How does a binder grip a surface that is both acidic and greasy? Carboxylates give up their water reluctantly and need polar partners in return, while exposed hydrocarbon is best covered by more hydrocarbon. The site considered here, on an ArsR family transcriptional regulator from Halobacteria, mixes the two. Our binder is a nanobody, and the structures and binding effects that follow all come from computation, with none measured in the lab.

Target sequence: MPTEIKRDGPENDDAYSDDAPLTHVFGESGKVKILSALLSERDHDLTISDIHKISGVARSTVYENIGELQEMGLVVKTRERGGSQMYQINTDNEIVDHISKVEELAFERLLELER

Starting nanobody: QVQLQESGGGLVEAGGSLRLSCLGSGLGDEIKRVGWFRQAPGKEREFVASIFLSSGYANYADSVKGRFTISRDNAKNTVYLQMSSLKPEDTAVYYCAGLLSSYQPVWGQGTQVTVSS

In silico complex, binder last:
Amino acid sequence: MPTEIKRDGPENDDAYSDDAPLTHVFGESGKVKILSALLSERDHDLTISDIHKISGVARSTVYENIGELQEMGLVVKTRERGGSQMYQINTDNEIVDHISKVEELAFERLLELER
Amino acid sequence: QVQLQESGGGLVEAGGSLRLSCLGSGLGDEIKRVGWFRQAPGKEREFVASIFLSSGYANYADSVKGRFTISRDNAKNTVYLQMSSLKPEDTAVYYCAGLLSSYQPVWGQGTQVTVSS
């Protein structure tokens, strides 16, 4: 992830997943926030540091949860880059397909609500 | 206050093309994901396409896959909807929308697209 580039994105917060649509369906657990981060970057693999920044979940919590997500086949290790292990949402897993659809529908529903 | 504004709508013959634009100062900043929606008279508003602004990953409704492409130019704070192979059934008011980080929706005013036979 290019750290210098404000790839058109704001540098402000924080974390996409902190307020992500899936949290409105399932709650604000670290696991839900990590999944939301990986889904938002579906075509890219991410380091733990990237996941921490995108999810808003503390690094220690990312470490605690990533193993279980891998055991469920939701997340895969891809490669190492500069000594850092990279992770990506597993697009070959049917559970991921269904979670992605839930997320899309939640996004649509949230746009219809007034808060 | 973040605002979104659509442009690019108009009248086009079936089989033609149009490009819609969604401009907003908060795109990629307070708004991380943008969707295009459309509403034909007497119908409910329906999803067309969405894009995550950081990654560029896009989703499409089945009815527009292969004909519409959503994209973004983050340097210009703009999201585009390129519409091709237009059909009369695509006639609608098209809206762009996104969520602020506080889960507050922001909608544009809409731009009319009319596809004549």
């Amino acid at each position: 992830m290019p750290t210098e580039i404000k790839r058109d994105g704001p540098e402000n917060d924080d974390a996409y997943s902190d307020d992500a649509p899936l949290t409105h369906v399932f709650g604000e657990s670290g696991k839900v926030k990590i999944l939301s981060a990986l889904l938002s970057e579906r075509d890219h693999d991410l380091t733990i540091s990237d996941i921490h920044k995108i999810s808003g979940v503390a690094r220690s919590t990312v470490y605690e949860n990533i193993g279980e997500l891998q055991e469920m086949g939701l997340v895969v290790k891809t490669r190492e880059r500069g000594g850092s292990q990279m992770y990506q949402i597993n697009t070959d897993n049917e559970i991921v397909d269904h979670i992605s659809k839930v997320e899309e529908l939640a996004f649509e529903r949230l746009l219809e609500l007034e808060r | 206050q973040v605002q979104l504004q659509e442009s690019g709508g108009g009248l086009v013959e079936a089989g033609g093309s149009l490009r819609l634009s969604c401009l907003g100062s908060g795109l990629g900043d307070e708004i991380k994901r943008v969707g295009w929606f459309r509403q034909a008279p007497g119908k409910e508003r329906e999803f067309v396409a969405s894009i995550f602004l950081s990654s560029g990953y896009a989703n499409y409704a089945d009815s527009v896959k292969g004909r519409f492409t959503i994209s973004r130019d983050n340097a210009k704070n703009t999201v585009y909807l390129q519409m091709s192979s237009l059909k009369p059934e695509d006639t609608a008011v098209y809206y762009c929308a996104g969520l602020l980080s506080s889960y507050q929706p922001v909608w544009g005013q809409g731009t009319q697209v009319t596809v004549s036979s």

Residues are numbered sequentially along each chain, with no antibody numbering scheme. On the target, a helix presents the hydrophobic F107, L110 and L111 alongside the acidic E103, E104 and E108. A loop carries E41, R42 and D43, and a stretch near the N-terminus supplies Y16, D19 and H24. The nanobody meets these with its three binding loops, CDR1 to CDR3, and part of its framework. Each mutant is compared with the parent sequence, meaning the best design so far.

## Mutant 1: Y57->I

What happens when Y57->I puts a branched aliphatic side chain in CDR2?

Prediction: The mutant ranks worse. In the parent, Y57 lies against R42 and D43 of the target loop. Isoleucine keeps no lasting contact with the target, and the nanobody adopts a different pose. A broad ring with a polar tip probably suits this charged loop better than a short, greasy side chain does. The swap is dropped.

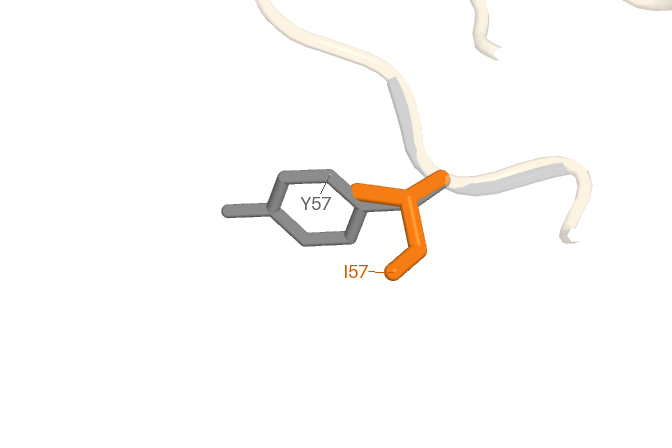
Y57->I with the old binder laid onto the new pose, the old side chain in gray and the new in orange; target residues, blue in these close-ups, are too distant to be drawn here. The close-ups each come from a single predicted structure, whose polar contacts are dashed; the text counts only contacts that most of the models share.

## Mutant 2: R33->L/S50->V

How does the nanobody take R33->L/S50->V, a hydrophobic swap in each of CDR1 and CDR2?

Prediction: Predicted affinity decreases sharply. The parent's R33 forms a salt bridge with target E103, and both R33 and S50 touch target F107. The mutant cannot be placed reliably, so its contacts are unknown. Leucine could not give E103 a polar partner, and valine might crowd the interface, but either swap or both could be responsible. Neither is kept.

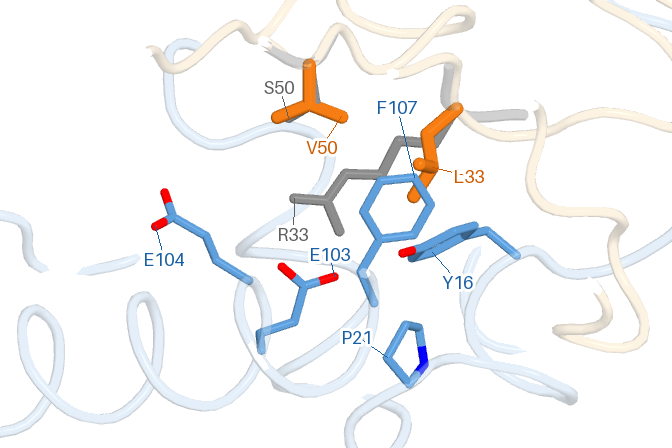
R33->L/S50->V laid onto the earlier design's pose, with target Y16, P21, E103, E104 and F107.

## Mutant 3: S54->I

What does S54->I do in CDR2?

Prediction: It is predicted to impair binding. Serine donates a hydrogen bond to target E41, whereas isoleucine can only rest against it. Elsewhere, the binder's Y103 loses its packing with target D19. Covering a carboxylate while removing its partner is a likely source of the penalty, and the parent sequence stands.

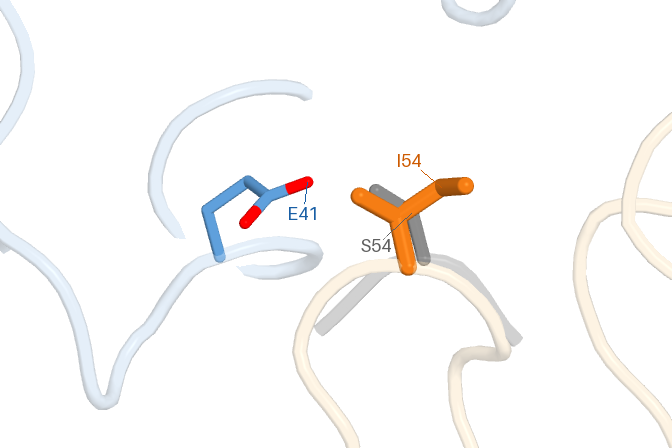
S54->I beside target E41.

## Mutant 4: G35->D/G98->A

What follows when G35->D/G98->A gives side chains to glycines in CDR1 and CDR3?

Prediction: The pair is predicted to be severely damaging. In the parent, G35 just grazes target F107 and G98 just grazes target L111. No trustworthy pose emerges for the mutant. The glycines may leave room for the target helix to approach, and aspartate would bring charge to a hydrophobic patch, although the two effects cannot be separated. Both glycines stay.

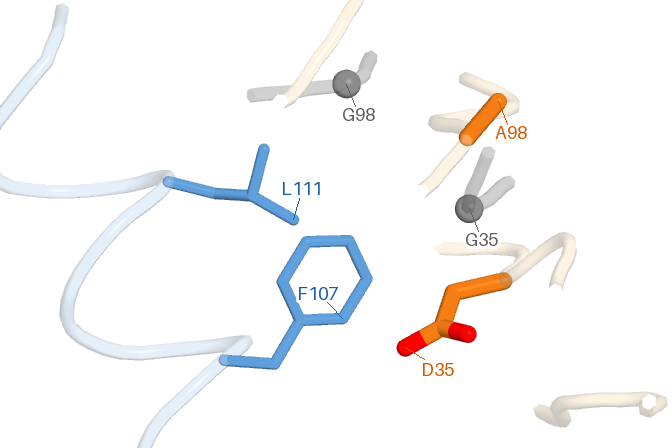
G35->D/G98->A with target F107 and L111.

## Mutant 5: F52->Y/S55->H

How does CDR2 respond to F52->Y/S55->H?

Prediction: This mutant ranks far worse. The parent's F52 sits against target Y16 and S40. Tyrosine keeps S40 and hydrogen-bonds to target E103, but loses Y16. Histidine preserves the bond that S55 makes to the S40 backbone and extends its contact from target E41 to R42 and D43, while the binder's S54 loses its bond to E41. The new contacts apparently fail to repay the lost ones, and the pair is discarded.

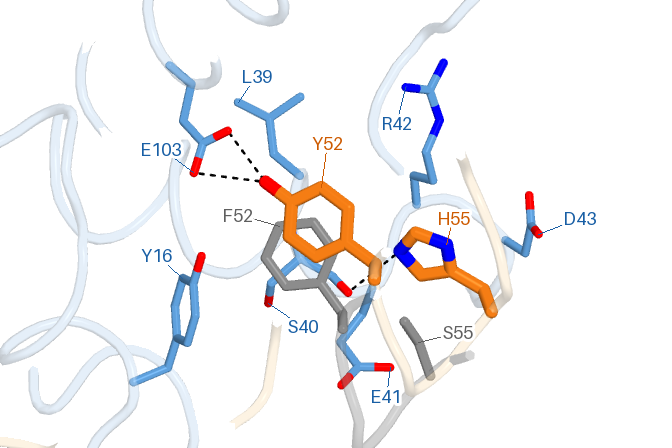
F52->Y/S55->H among target Y16, L39, S40, E41, R42, D43 and E103.

## Mutant 6: L27->Y/S101->Y

What comes of L27->Y/S101->Y, which adds a tyrosine to both CDR1 and CDR3?

Prediction: The swaps are predicted to diminish binding greatly. Binder position 27 has no persistent target contact before or after. S101 brushes target D19, but its replacement finds no stable partner, and the pose shifts. The added bulk may disturb the loops, though the contacts do not reveal which tyrosine matters. Neither goes forward.

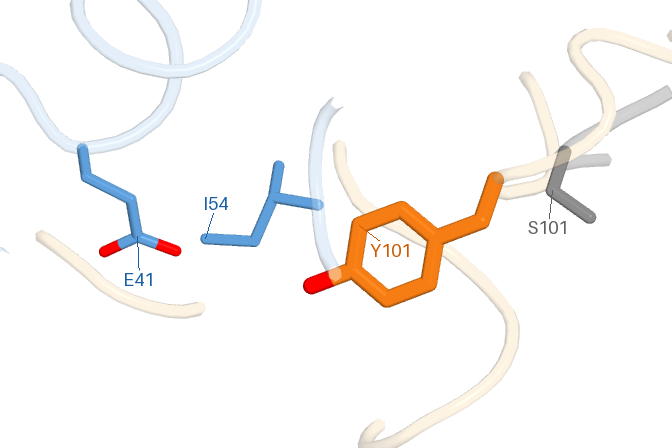
S101->Y with the old binder laid onto the new pose, showing target E41 and I54.

## Mutant 7: S50->Y/Y57->E

What if S50->Y/Y57->E adds a ring at one CDR2 position and trades a ring for an acid at another?

Prediction: Predicted affinity decreases steeply. The parent has S50 against target F107 and Y57 against target R42 and D43, while the mutant's placement is too uncertain to interpret. Tyrosine may be too large at position 50. Glutamate could in principle pair with R42, but it would also bring negative charge near E41 and D43. The cause remains unresolved, and the parent is retained.

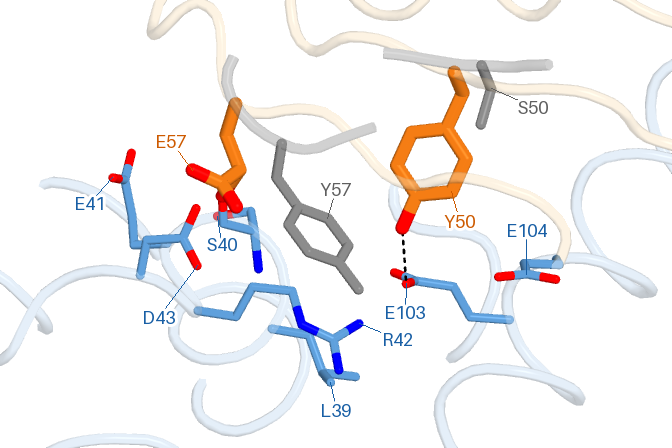
S50->Y/Y57->E with target L39 through D43, E103 and E104.

## Mutant 8: F52->Y

How does F52->Y fare on its own?

Prediction: It ranks worse. Once again the ring keeps target S40, gains a hydrogen bond to target E103 and leaves target Y16. The binder's P105 also picks up target E114. The aromatic contact with Y16 seems to be worth more than the new bond. Since mutant 5 falls further, S55->H probably adds a cost of its own, at least alongside tyrosine. F52 stays.

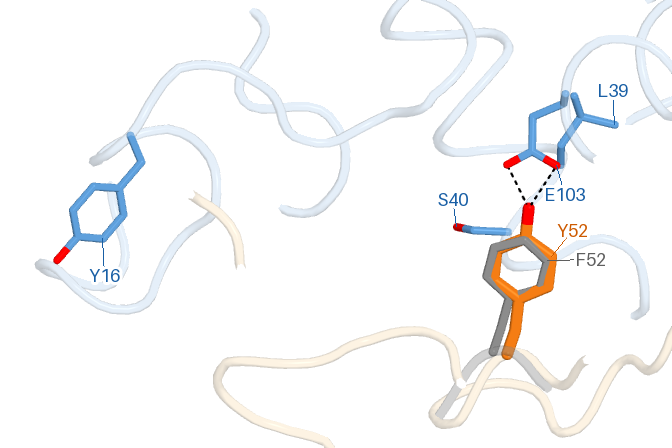
F52->Y with target Y16, L39, S40 and E103.

## Mutant 9: D29->L

What is the effect of D29->L in CDR1?

Prediction: The swap is predicted to improve binding. Neither aspartate nor leucine holds a contact with the target, so the contacts do not explain the result. Removing a negative charge from a binder that faces an acidic surface is one possibility, and a change in loop shape is another. L29 joins the parent sequence.

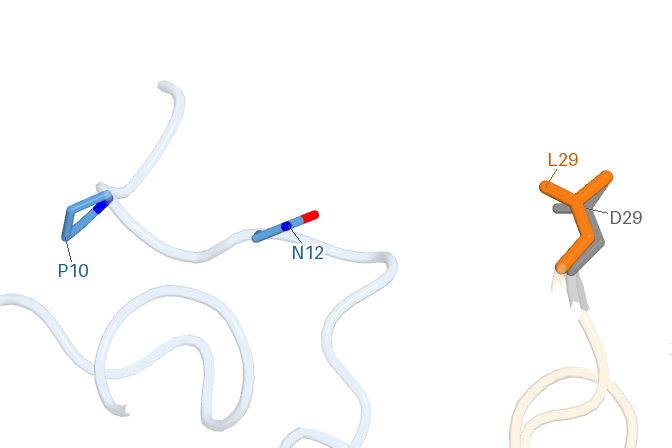
D29->L with target P10 and N12.

## Mutant 10: S54->R

What does a long, basic side chain do in CDR2, through S54->R?

Prediction: Predicted affinity increases. The serine's hydrogen bond to target E41 becomes a salt bridge, and arginine also reaches the target's own I54. Taken with the isoleucine of mutant 3, this suggests that the position benefits from a polar partner for E41, and that size alone is not enough. R54 is carried forward with L29.

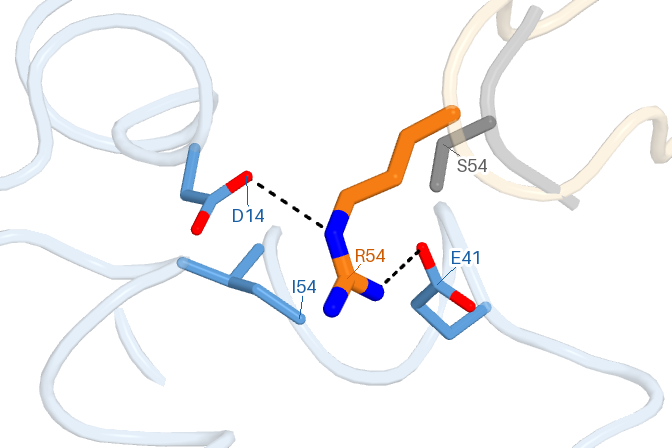
The binder's S54->R with target D14, E41 and I54.

## Mutant 11: F52->N

What happens when F52->N replaces a CDR2 ring with a small amide?

Prediction: It is predicted to impair binding severely. Asparagine only skims target Y16 and S40, which phenylalanine covers. Its neighbors loosen too: R54 leaves target I54, S55 leaves target E41 and Y57 leaves target D43, although S50 gains contact with target F107. The ring appears to seat this whole loop, which fits the milder loss with tyrosine. The swap is rejected.

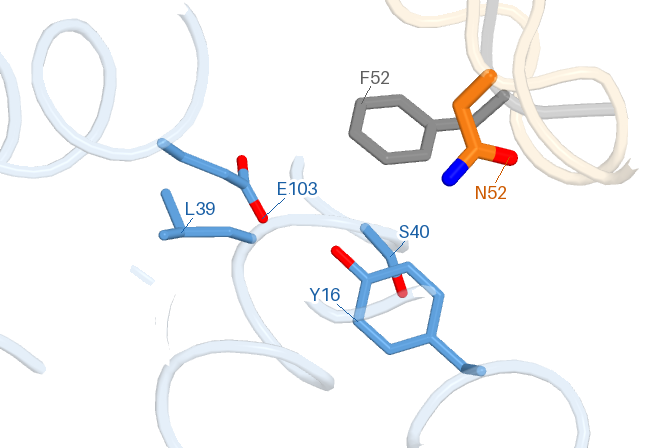
F52->N with target Y16, L39, S40 and E103.

## Mutant 12: N59->H

How does N59->H play out in CDR2?

Prediction: It is predicted to be tolerated, ranking about level with the parent. In the current parent, N59 touches target E104, and histidine adds a hydrogen bond to it. The binder's S102 gains a bond and packing with target H24, and R54 nestles against target E41, but Y103 loses its packing with target D19. These changes bring no clear net gain, so N59 remains.

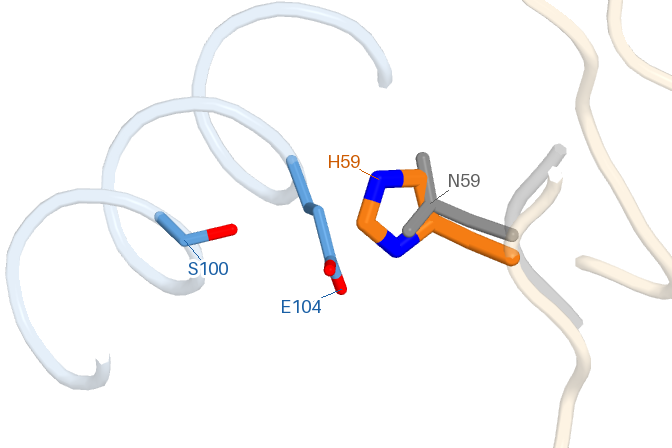
N59->H with target S100 and E104.

## Mutant 13: S101->P/S102->G

What results when S101->P/S102->G replaces adjacent serines in CDR3?

Prediction: The mutant ranks better. Locally little changes: position 101 still brushes target D19, and position 102 still bonds to D19 through its backbone. The gains lie elsewhere, as K32 meets target D14, Y103 bonds to the backbone of target H24, and P105 meets target R115. Rigid proline beside flexible glycine may favor a turn that seats the loop well, but neither can be credited alone. Both enter the parent sequence.

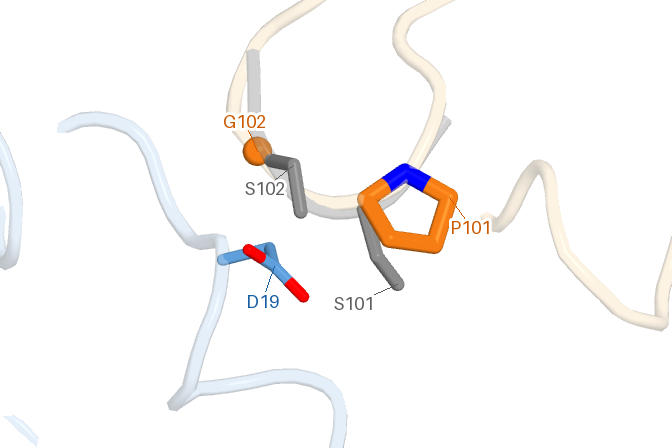
S101->P/S102->G beside target D19.

## Mutant 14: G102->D

What does G102->D do to the new CDR3 glycine?

Prediction: The swap is predicted to be neutral. The hydrogen bond to target D19 persists, as it does with serine and glycine. Because that bond comes from the binder's backbone, the side chain seems to matter little, even when it is acidic. The parent keeps G102.

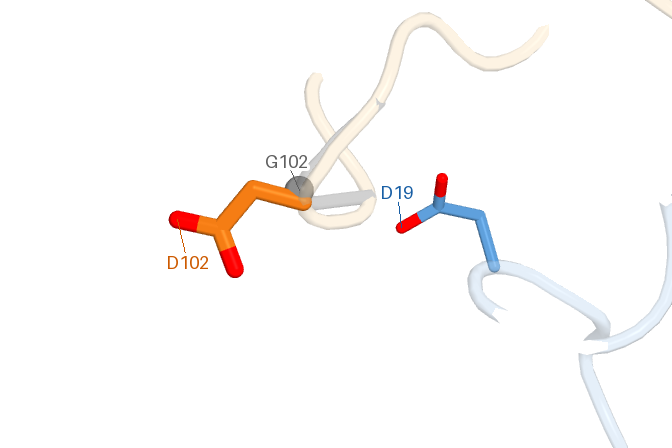
G102->D beside target D19.

## Mutant 15: P105->I

How does CDR3 take P105->I?

Prediction: The change is predicted to be highly damaging. Proline rests against target L111 and R115, and isoleucine keeps L111 while trading R115 for E114. The binder's Y103 gains a bond to target E28, but L99 loses target L110 and L111, and framework F37 loses target E108. Proline probably holds the loop in a shape that presses its neighbors onto the helix. It stays in place.

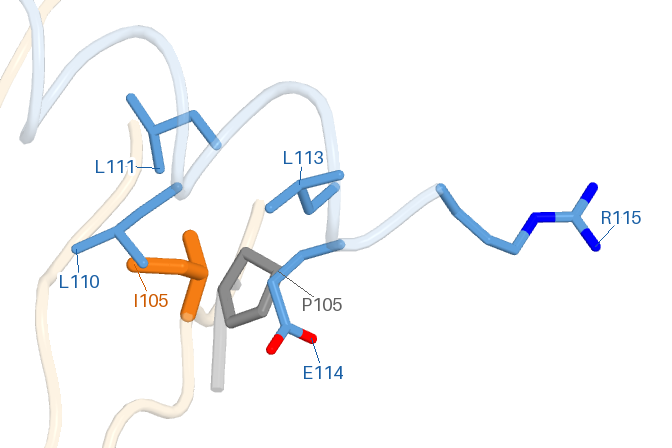
P105->I with target L110, L111, L113, E114 and R115.

## Mutant 16: G35->S

What does the small CDR1 swap G35->S do?

Prediction: It is predicted to diminish binding. Serine, like glycine, makes only glancing contact with target F107, so the contacts offer no explanation. A polar group may be unwelcome beside that ring, or space may be tight. Either would be consistent with mutant 4, where this position carries aspartate. G35 is retained.

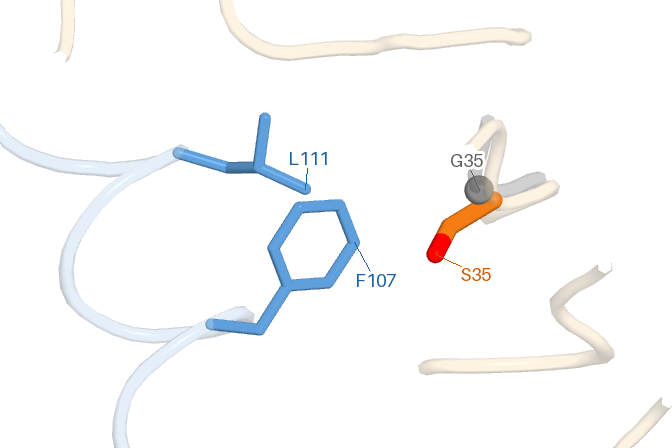
G35->S with target F107 and L111.

## Mutant 17: R33->Q

What happens when R33->Q removes a positive charge from CDR1?

Prediction: The mutant ranks about the same. Glutamine replaces the salt bridge to target E103 with a hydrogen bond and still lies against target F107. Meanwhile F52 gains contact with E103, and P105 loses target R115. A long polar side chain appears sufficient here, even without charge. With no clear improvement, R33 stays.

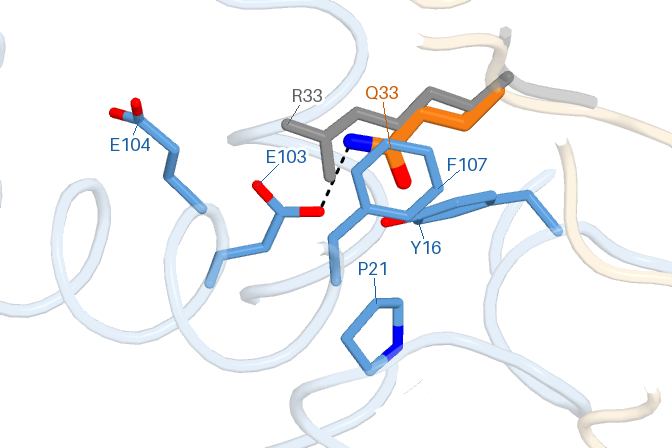
R33->Q with target Y16, P21, E103, E104 and F107.

## What this target wants

The best design overall is mutant 13, which carries D29->L/S54->R/S101->P/S102->G. It ranks far better than the starting nanobody, and its interface is modelled with confidence.

Final nanobody: QVQLQESGGGLVEAGGSLRLSCLGSGLGLEIKRVGWFRQAPGKEREFVASIFLRSGYANYADSVKGRFTISRDNAKNTVYLQMSSLKPEDTAVYYCAGLLPGYQPVWGQGTQVTVSS

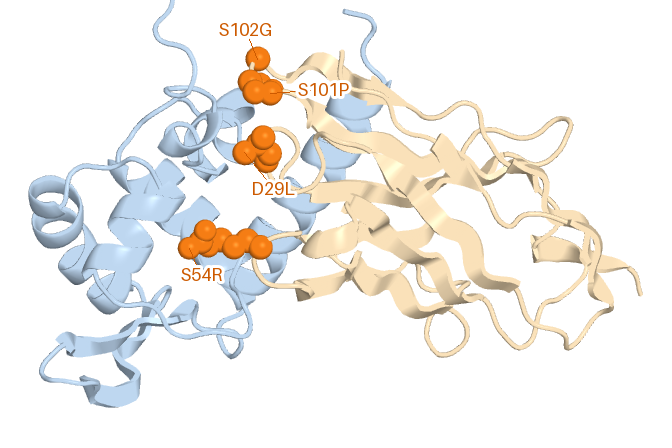
The whole final complex, with the target in pale blue, the binder in pale orange and the side chains that differ from the start as orange spheres.

The predictions favor a close hydrophobic fit over target F107, L110 and L111. The binder's F37, A97, L99 and W107 provide that cover, though none is varied here, along with a proline at 105 and a glycine at 35 that both rank above their replacements. In CDR2, they favor phenylalanine at 52 against target Y16 and S40, and tyrosine at 57 against target R42 and D43.

Around that core, they favor polar partners for the target's acids: arginine at binder position 54 for E41, arginine or glutamine at 33 for E103, and asparagine or histidine at 59 for E104. Framework R45 also pairs with target E112 in the final model. In CDR3, the P101 and G102 pair is preferred, with latitude at 102, while Y103 lies across target D19, A20 and H24. Leucine ranks above aspartate at binder position 29 despite making no steady contact.

The predictions argue against a purely greasy side chain facing target E41, against giving up the rings at binder positions 52 and 57 or the proline at 105, and against crowding target F107. They also discourage trading the contact with target Y16 for an extra hydrogen bond.